The surface this antibody Fv covers is mostly helical, a mixture of charged and hydrophobic side chains with a few loop residues among them. It belongs to a DNA polymerase beta superfamily protein from Eubacterium ventriosum. Every structure, gain, loss and neutral result here is a computational estimate, not a measurement.

Target sequence: MADRFRKIMGEYFSTKKSLYHYISMAEGNYREYLKTEMVRAKKYFYVLRPVLACRWILERGTPPPMLFRELMESELPKELVPEVEKLLDLKMNSPEIKEIPRVDRINKYLNESIEEIKFKLKSVGENKEVQWEELNKVFLEEID

Starting antibody: VH: EVQLVESGGGLVQPGGSLRLSCAASGFTYNIAYMHWVRQAPGKGLEWVASIWTVLGATYYADSVKGRFTISADTSKNTAYLQMNSLRAEDTAVYYCARVKAQFPFHYWGQGTLVTVSS VL: DIQMTQSPSSLSASVGDRVTITCRASQSILSSLAWYQQKPGKAPKLLIYSASSLQSGVPSRFSGSRSGTDFTLTISSLQPEDFATYYCQQAFSNPPTFGQGTKVEIK

The predicted pose of the binder on its target:
Amino acid sequence: MADRFRKIMGEYFSTKKSLYHYISMAEGNYREYLKTEMVRAKKYFYVLRPVLACRWILERGTPPPMLFRELMESELPKELVPEVEKLLDLKMNSPEIKEIPRVDRINKYLNESIEEIKFKLKSVGENKEVQWEELNKVFLEEID
Amino acid sequence: EVQLVESGGGLVQPGGSLRLSCAASGFTYNIAYMHWVRQAPGKGLEWVASIWTVLGATYYADSVKGRFTISADTSKNTAYLQMNSLRAEDTAVYYCARVKAQFPFHYWGQGTLVTVSS
Amino acid sequence: DIQMTQSPSSLSASVGDRVTITCRASQSILSSLAWYQQKPGKAPKLLIYSASSLQSGVPSRFSGSRSGTDFTLTISSLQPEDFATYYCQQAFSNPPTFGQGTKVEIK
Repeated sequence: MADRFRKIMGEYFSTKKSLYHYISMAEGNYREYLKTEMVRAKKYFYVLRPVLACRWILERGTPPPMLFRELMESELPKELVPEVEKLLDLKMNSPEIKEIPRVDRINKYLNESIEEIKFKLKSVGENKEVQWEELNKVFLEEID
Repeated sequence: EVQLVESGGGLVQPGGSLRLSCAASGFTYNIAYMHWVRQAPGKGLEWVASIWTVLGATYYADSVKGRFTISADTSKNTAYLQMNSLRAEDTAVYYCARVKAQFPFHYWGQGTLVTVSS
Repeated sequence: DIQMTQSPSSLSASVGDRVTITCRASQSILSSLAWYQQKPGKAPKLLIYSASSLQSGVPSRFSGSRSGTDFTLTISSLQPEDFATYYCQQAFSNPPTFGQGTKVEIK
């Protein structure tokens, strides 16, 4: 019983930590790179990847796949696939094009996804005690 | 090929208990987020309870709090609804439903009938 | 909890008619709204997710739209198989909540 309980608590802790990490990354990159009229196409993936990783974890409870195409096929709404395929094509086949006009459909999706995921995580996390903040300090001190 | 199958419904007297099961098959991963939704005869859909195993959270409608308990056995890919102190107004078809992270209820079971009557 | 107010509760229509059903959220839910179709004796079937995105396999005569906290399901040309009950549901806040339903009947 004690070992099974520890395993469940460890898995829960790691999963929720990963979600906070990904959503914080997505929000920061969205604010830094995607709010102007002209944006760098590759920066869309700095937000798409962590958003879709959050959706994968929330849906499946497993580590997200490393390949973006697997995340896209699993988690991206079908209506957005053509727009994201254009970004992939641009990134791969026209690297000399540094900036493009902001793609408002993708921006709306990303902004609303970030807000929704943050809201859902906050609702559950409001029952969490100070220990999360202490563990975050330990993790940050070990990243280098 | 993905399926949700409810079971455990039946006829029970007021004050009685039932345990409903929702067995998931054809999924490549264990249940992470799951709902029970009921529908009284001739009435609309009413959300009853949710379990989000990924976040360690459970949620209940006010009408069932303290009487119903949702749980999951992820090793069996099965969710449960323990229903105690049943009342006539709990009479309904009970559906289980699985939520995709960006979609509300993508997968539904066929439903199981619970009748609470003397 | 977020309340979903759906209207009308029922309507009568003929094959070929344009049908509009509305749903209002008691507070902002962004675009996190779904529409379901349910036929007698069957489980609900997802039609629209994220307010306006058509689920795979759903005919293009179905569409969804959002204006603030008001959401609309439209069937552009009603078909015999569309006589059913329709529900909206918010997926923004836990717990999820449903509208009261709209029964679409043959005139």

Antibody residues are marked HC (heavy chain) or LC (light chain) and numbered sequentially along each chain; unmarked residues belong to the target. Each round makes a replacement in the parent sequence, the best design so far, and is judged against it.

LC Ala91, in CDR-L3, hydrogen-bonds to the target's Lys120 through its backbone. What does LC Ala91 to Ser do?

Prediction: The calculation favors it, and the serine joins the parent sequence. The same backbone bond persists, so the contacts do not explain the gain.

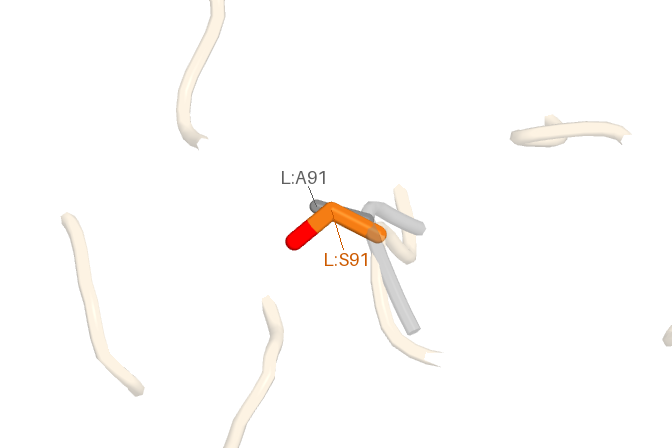
LC Ala91 to Ser, with the old side chain gray and the new one orange; target residues, blue in close-ups, are too distant to appear here. Here and below, any dashes link polar atoms that lie close in one sampled model; a bond that most other predictions lack is treated as absent in the text.

HC Tyr33, in CDR-H1, only grazes Leu58. How does HC Tyr33 to Trp fare?

Prediction: The effect is strongly negative, and tyrosine stays. No reliable binding arrangement emerges, perhaps because the larger ring does not fit the space that tyrosine occupies.

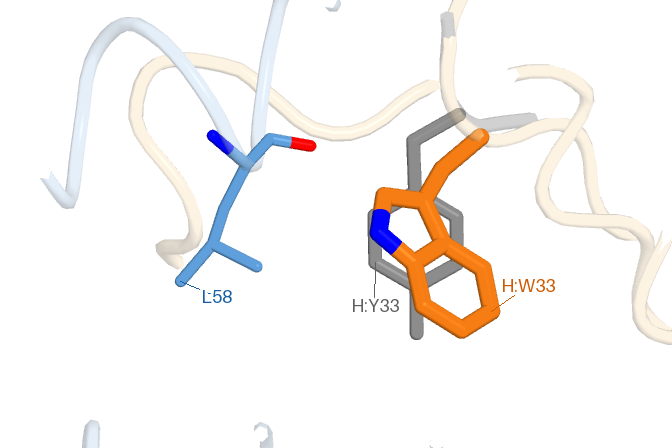
HC Tyr33 to Trp, beside target Leu58.

HC Lys100, in CDR-H3, makes slight contact with Glu59. What follows from HC Lys100 to Tyr?

Prediction: Predicted binding is much weaker. The antibody shifts, leaving the tyrosine brushing Glu59, Arg60 and Ser74. HC Tyr29 loses its hydrogen bond to Glu59, and HC Ala101 loses its bond to Arg55 and its contact with Glu75. A flexible, positive side chain may suit these glutamates better than a bulky ring.

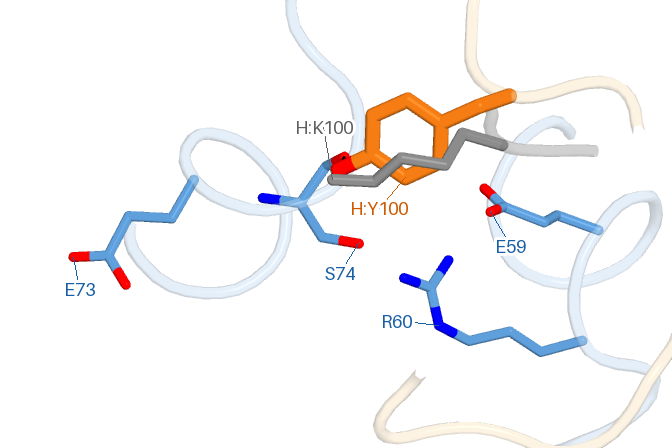
HC Lys100 to Tyr, with target Glu59, Arg60, Glu73 and Ser74.

LC Ser56, in CDR-L2, just reaches Lys78. Does LC Ser56 to Tyr make a difference?

Prediction: The predicted effect is roughly neutral, and the parent sequence keeps serine. Tyrosine finds no lasting contact, suggesting that this position lies at the fringe of the interface.

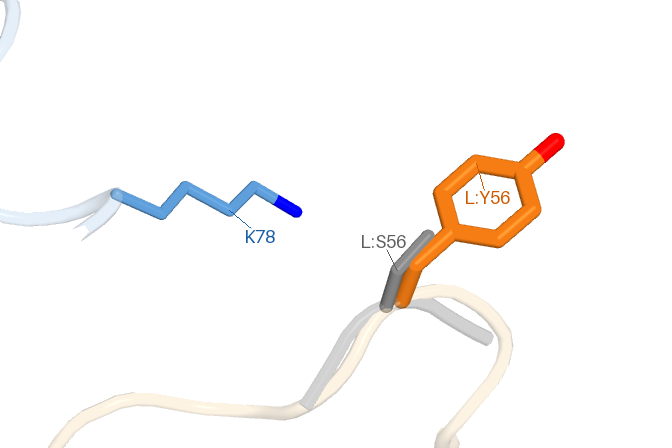
LC Ser56 to Tyr, near target Lys78.

HC Tyr29, in CDR-H1, hydrogen-bonds to Glu59 and rests against Arg60. What happens with HC Tyr29 to Val?

Prediction: The replacement is heavily disfavored by the calculation, which cannot place the antibody with confidence. Valine probably lacks the reach and flat face that let an aromatic ring lie along an arginine.

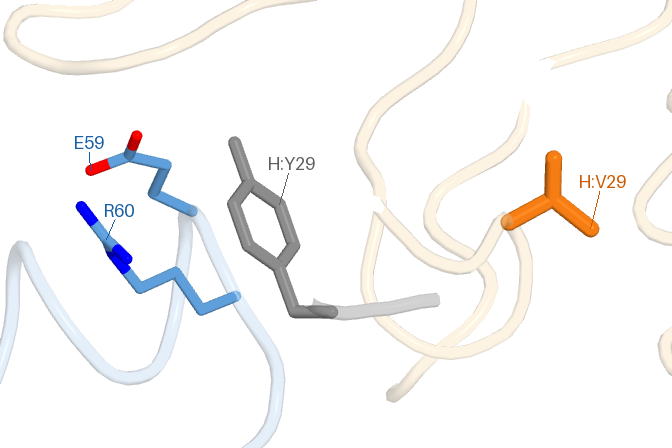
HC Tyr29 to Val, overlaid on the parent's pose, with target Glu59 and Arg60.

LC Phe92, in CDR-L3, lies against Glu116 and Phe119, and its backbone hydrogen-bonds to Lys120. What is the effect of LC Phe92 to Ile?

Prediction: Modelled binding is far weaker. Isoleucine retains only the Glu116 contact. HC Trp52 picks up Val124, but HC Leu55 and HC Phe103 lose Leu58, and HC Gln102 loses its bond to Arg55. Aromatic packing with Phe119 seems to help seat both chains.

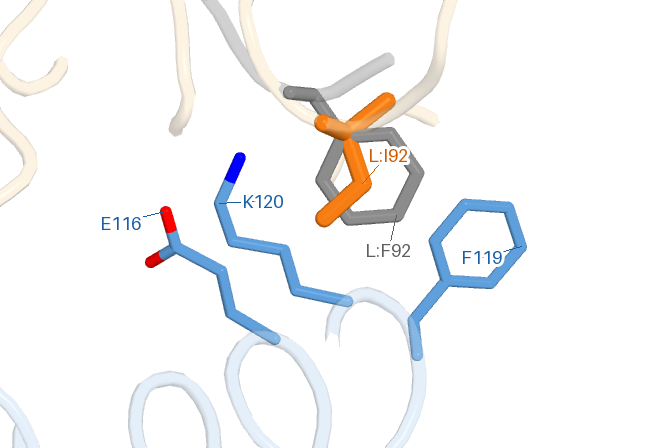
LC Phe92 to Ile, with target Glu116, Phe119 and Lys120.

This round returns to HC Tyr33 and its faint contact with Leu58. What does HC Tyr33 to Arg bring?

Prediction: The effect is sharply negative, again with no dependable pose. Since neither a larger ring nor a long charged chain substitutes, tyrosine may help shape the antibody's own binding surface.

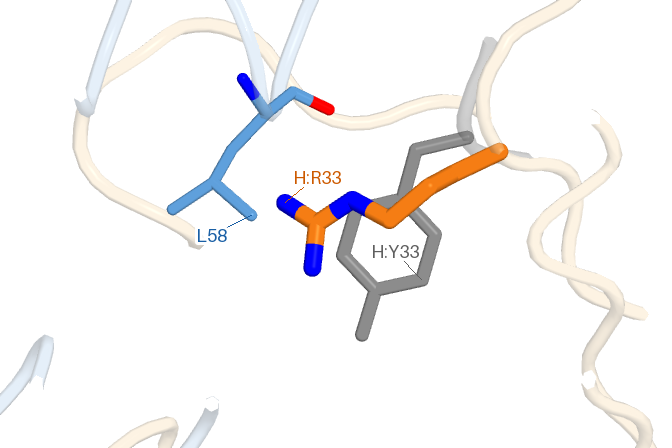
HC Tyr33 to Arg, beside target Leu58.

HC Ala101, in CDR-H3, nestles against Arg55 and Glu75, with a backbone hydrogen bond to Arg55. How does HC Ala101 to Val compare?

Prediction: Predicted binding is weaker, so alanine remains. Valine gives up those contacts and merely skims Glu59. HC Tyr29 loses its bond to Glu59, although HC Val54 gains Leu58. The branched side chain may be too wide to sit where alanine does.

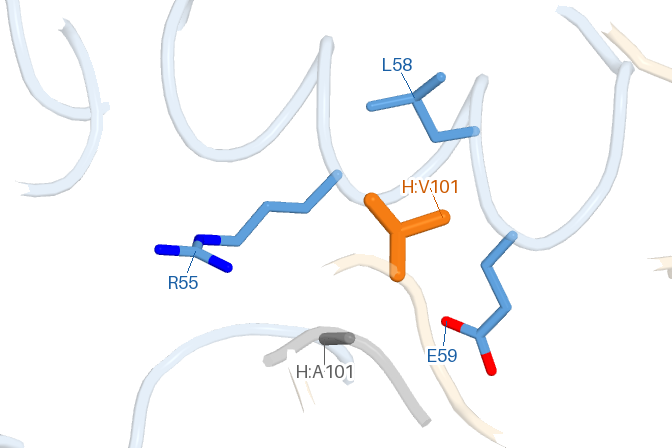
HC Ala101 to Val, with the parent overlaid on the new pose, near target Arg55, Leu58 and Glu59.

HC Phe103, in CDR-H3, contacts Leu58, Glu116 and Lys120. What comes of HC Phe103 to Met?

Prediction: The calculation strongly disfavors it and finds no convincing complex. The rigid ring probably bridges these two helical stretches in a way that flexible methionine cannot.

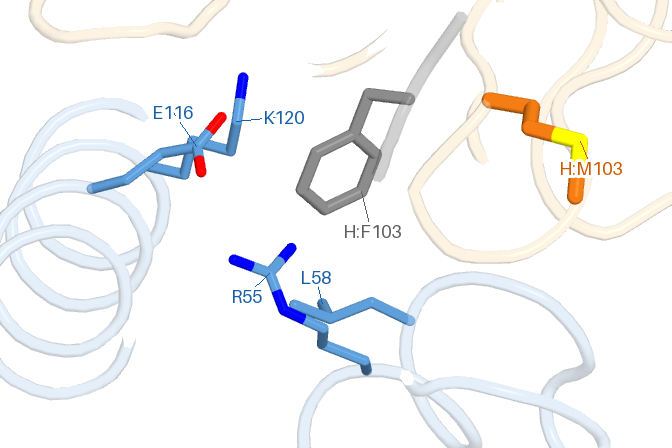
HC Phe103 to Met, overlaid on the parent's pose, with target Arg55, Leu58, Glu116 and Lys120.

LC Ser93, in CDR-L3, sits against Phe119. What would LC Ser93 to Trp do?

Prediction: Expected binding is much weaker. The antibody moves, and tryptophan makes no stable contact with the target. There may be too little room for it, even with an aromatic partner nearby.

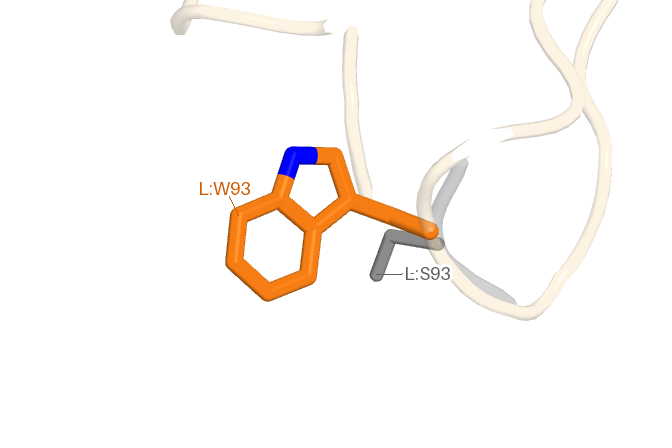
LC Ser93 to Trp, with the parent overlaid on the new pose and no target residue close enough to draw.

HC Val54, in CDR-H2, touches Thr15 in the current parent sequence. How is HC Val54 to Arg received?

Prediction: It has a large negative effect, and the antibody's placement becomes uncertain. A long, charged side chain may be hard to accommodate where compact valine meets the target.

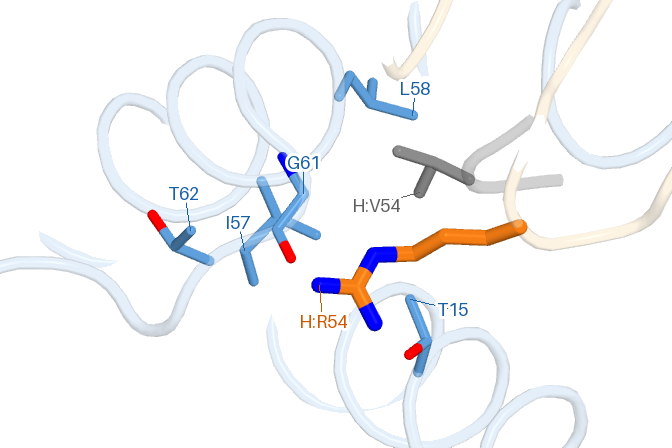
HC Val54 to Arg, overlaid on the parent's pose, with target Thr15, Ile57, Leu58, Gly61 and Thr62.

HC Tyr29 still bonds to Glu59 and leans on Arg60. What about HC Tyr29 to Glu?

Prediction: Computed binding is far weaker, with no well-defined pose. Glutamate could in principle pair with Arg60, but Glu59 may repel it. Together with valine, this points to the missing ring as the likely problem.

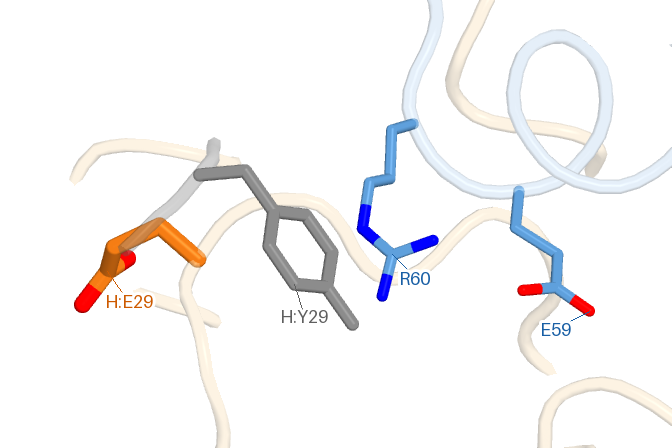
HC Tyr29 to Glu, with target Glu59 and Arg60.

HC Pro104, in CDR-H3, has no consistent contact with the target. Does HC Pro104 to Ala matter?

Prediction: The predicted effect is positive, and alanine enters the parent sequence. It makes no regular contact either, but HC Val54 now meets Ile57, HC Tyr59 meets Asn127, and HC Val99 meets Glu59. In exchange, HC Tyr29 loses its bond to Glu59, and HC Ala101 its bond to Arg55 and its contact with Glu75. Removing proline's backbone constraint plausibly lets the loop settle differently.

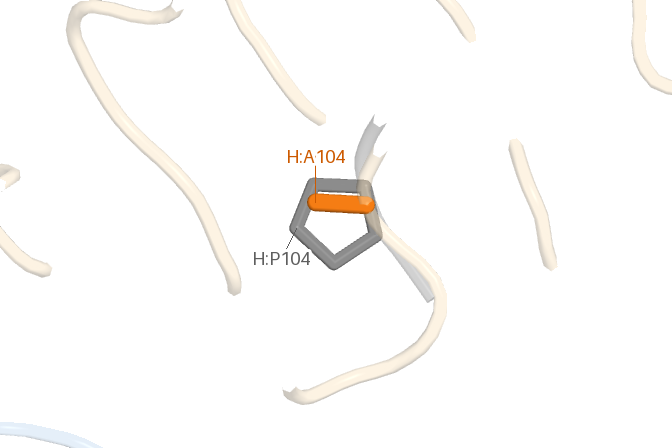
HC Pro104 to Ala, with no target residue close enough to draw.

LC Ser53, in CDR-L2, lightly touches Pro77, Lys78 and Glu79. How does LC Ser53 to Leu turn out?

Prediction: It is disfavored by the calculation. Leucine presses against Pro77 and Glu79, but HC Gln102 loses Pro77, HC Leu55 loses Leu121, and HC Val54 trades Ile57 for Leu58 and Gly61. The added local packing apparently costs the heavy chain some of its fit.

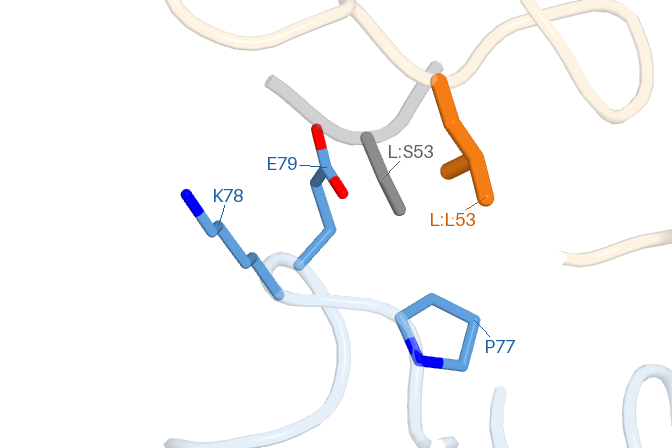
LC Ser53 to Leu, with target Pro77, Lys78 and Glu79.

HC Phe103 now contacts Leu58, Glu59, Glu116 and Lys120, and its backbone hydrogen-bonds to Glu59. What results from HC Phe103 to Leu?

Prediction: Predicted binding is much weaker. Leucine keeps only Lys120. LC Ser53 gains a bond to Glu79, but HC Val99 loses Glu59, HC Gln102 its bond to Tyr109, and LC Tyr49 its packing against Pro77. As with methionine, hydrophobicity seems insufficient without the ring's breadth.

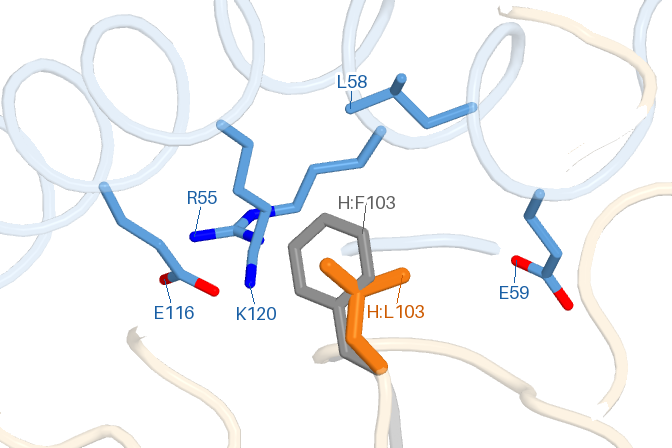
HC Phe103 to Leu, with target Arg55, Leu58, Glu59, Glu116 and Lys120.

HC Ala32, in CDR-H1, rests on Arg60. Where does HC Ala32 to Ile lead?

Prediction: The effect is negative, and alanine stays. Isoleucine touches Glu59, Arg60 and Gly61, while HC Val54 moves from Ile57 to Leu58 and Gly61. HC Leu55 loses Leu121, and HC Gln102 its bond to Tyr109. The extra bulk likely nudges neighboring loops out of place.

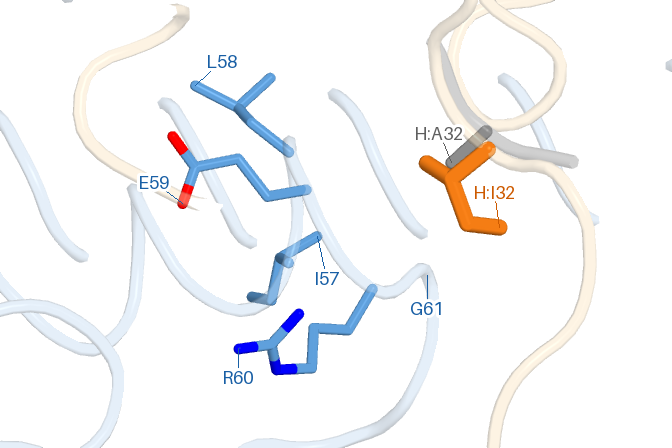
HC Ala32 to Ile, with target Ile57, Leu58, Glu59, Arg60 and Gly61.

The best design carries LC Ala91 to Ser and HC Pro104 to Ala. The calculation strongly favors it over the start and models its interface with confidence.

Final antibody: VH: EVQLVESGGGLVQPGGSLRLSCAASGFTYNIAYMHWVRQAPGKGLEWVASIWTVLGATYYADSVKGRFTISADTSKNTAYLQMNSLRAEDTAVYYCARVKAQFAFHYWGQGTLVTVSS VL: DIQMTQSPSSLSASVGDRVTITCRASQSILSSLAWYQQKPGKAPKLLIYSASSLQSGVPSRFSGSRSGTDFTLTISSLQPEDFATYYCQQSFSNPPTFGQGTKVEIK

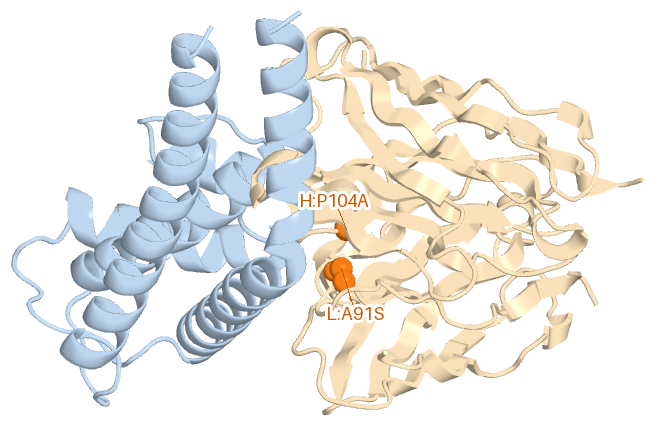
The final complex, with the target pale blue, the antibody pale orange and the replaced side chains as orange spheres.

Against this target, the predictions favor aromatic anchors: HC Phe103 across Leu58, Glu59, Glu116 and Lys120, LC Phe92 against Glu116 and Phe119, and HC Tyr29 on Arg60. HC Tyr33 is also preferred despite its slight contact. Other positions, untested here, support the modelled interface. HC Trp52 and HC Leu55 cover Leu58, HC Gln102 hydrogen-bonds to Arg55 and Tyr109, and LC Ser31, LC Ser32 and LC Arg66 supply polar partners for Glu112 and Glu116.

Around these anchors, the predictions favor small side chains: alanine at HC 32, 101 and 104, valine at HC 54, and serine at LC 53, 91 and 93. They also prefer lysine to tyrosine at HC 100. They disfavor exchanging the anchor rings for nonaromatic side chains, and adding bulk where small residues already rest against the target, even when the larger residue touches more of it.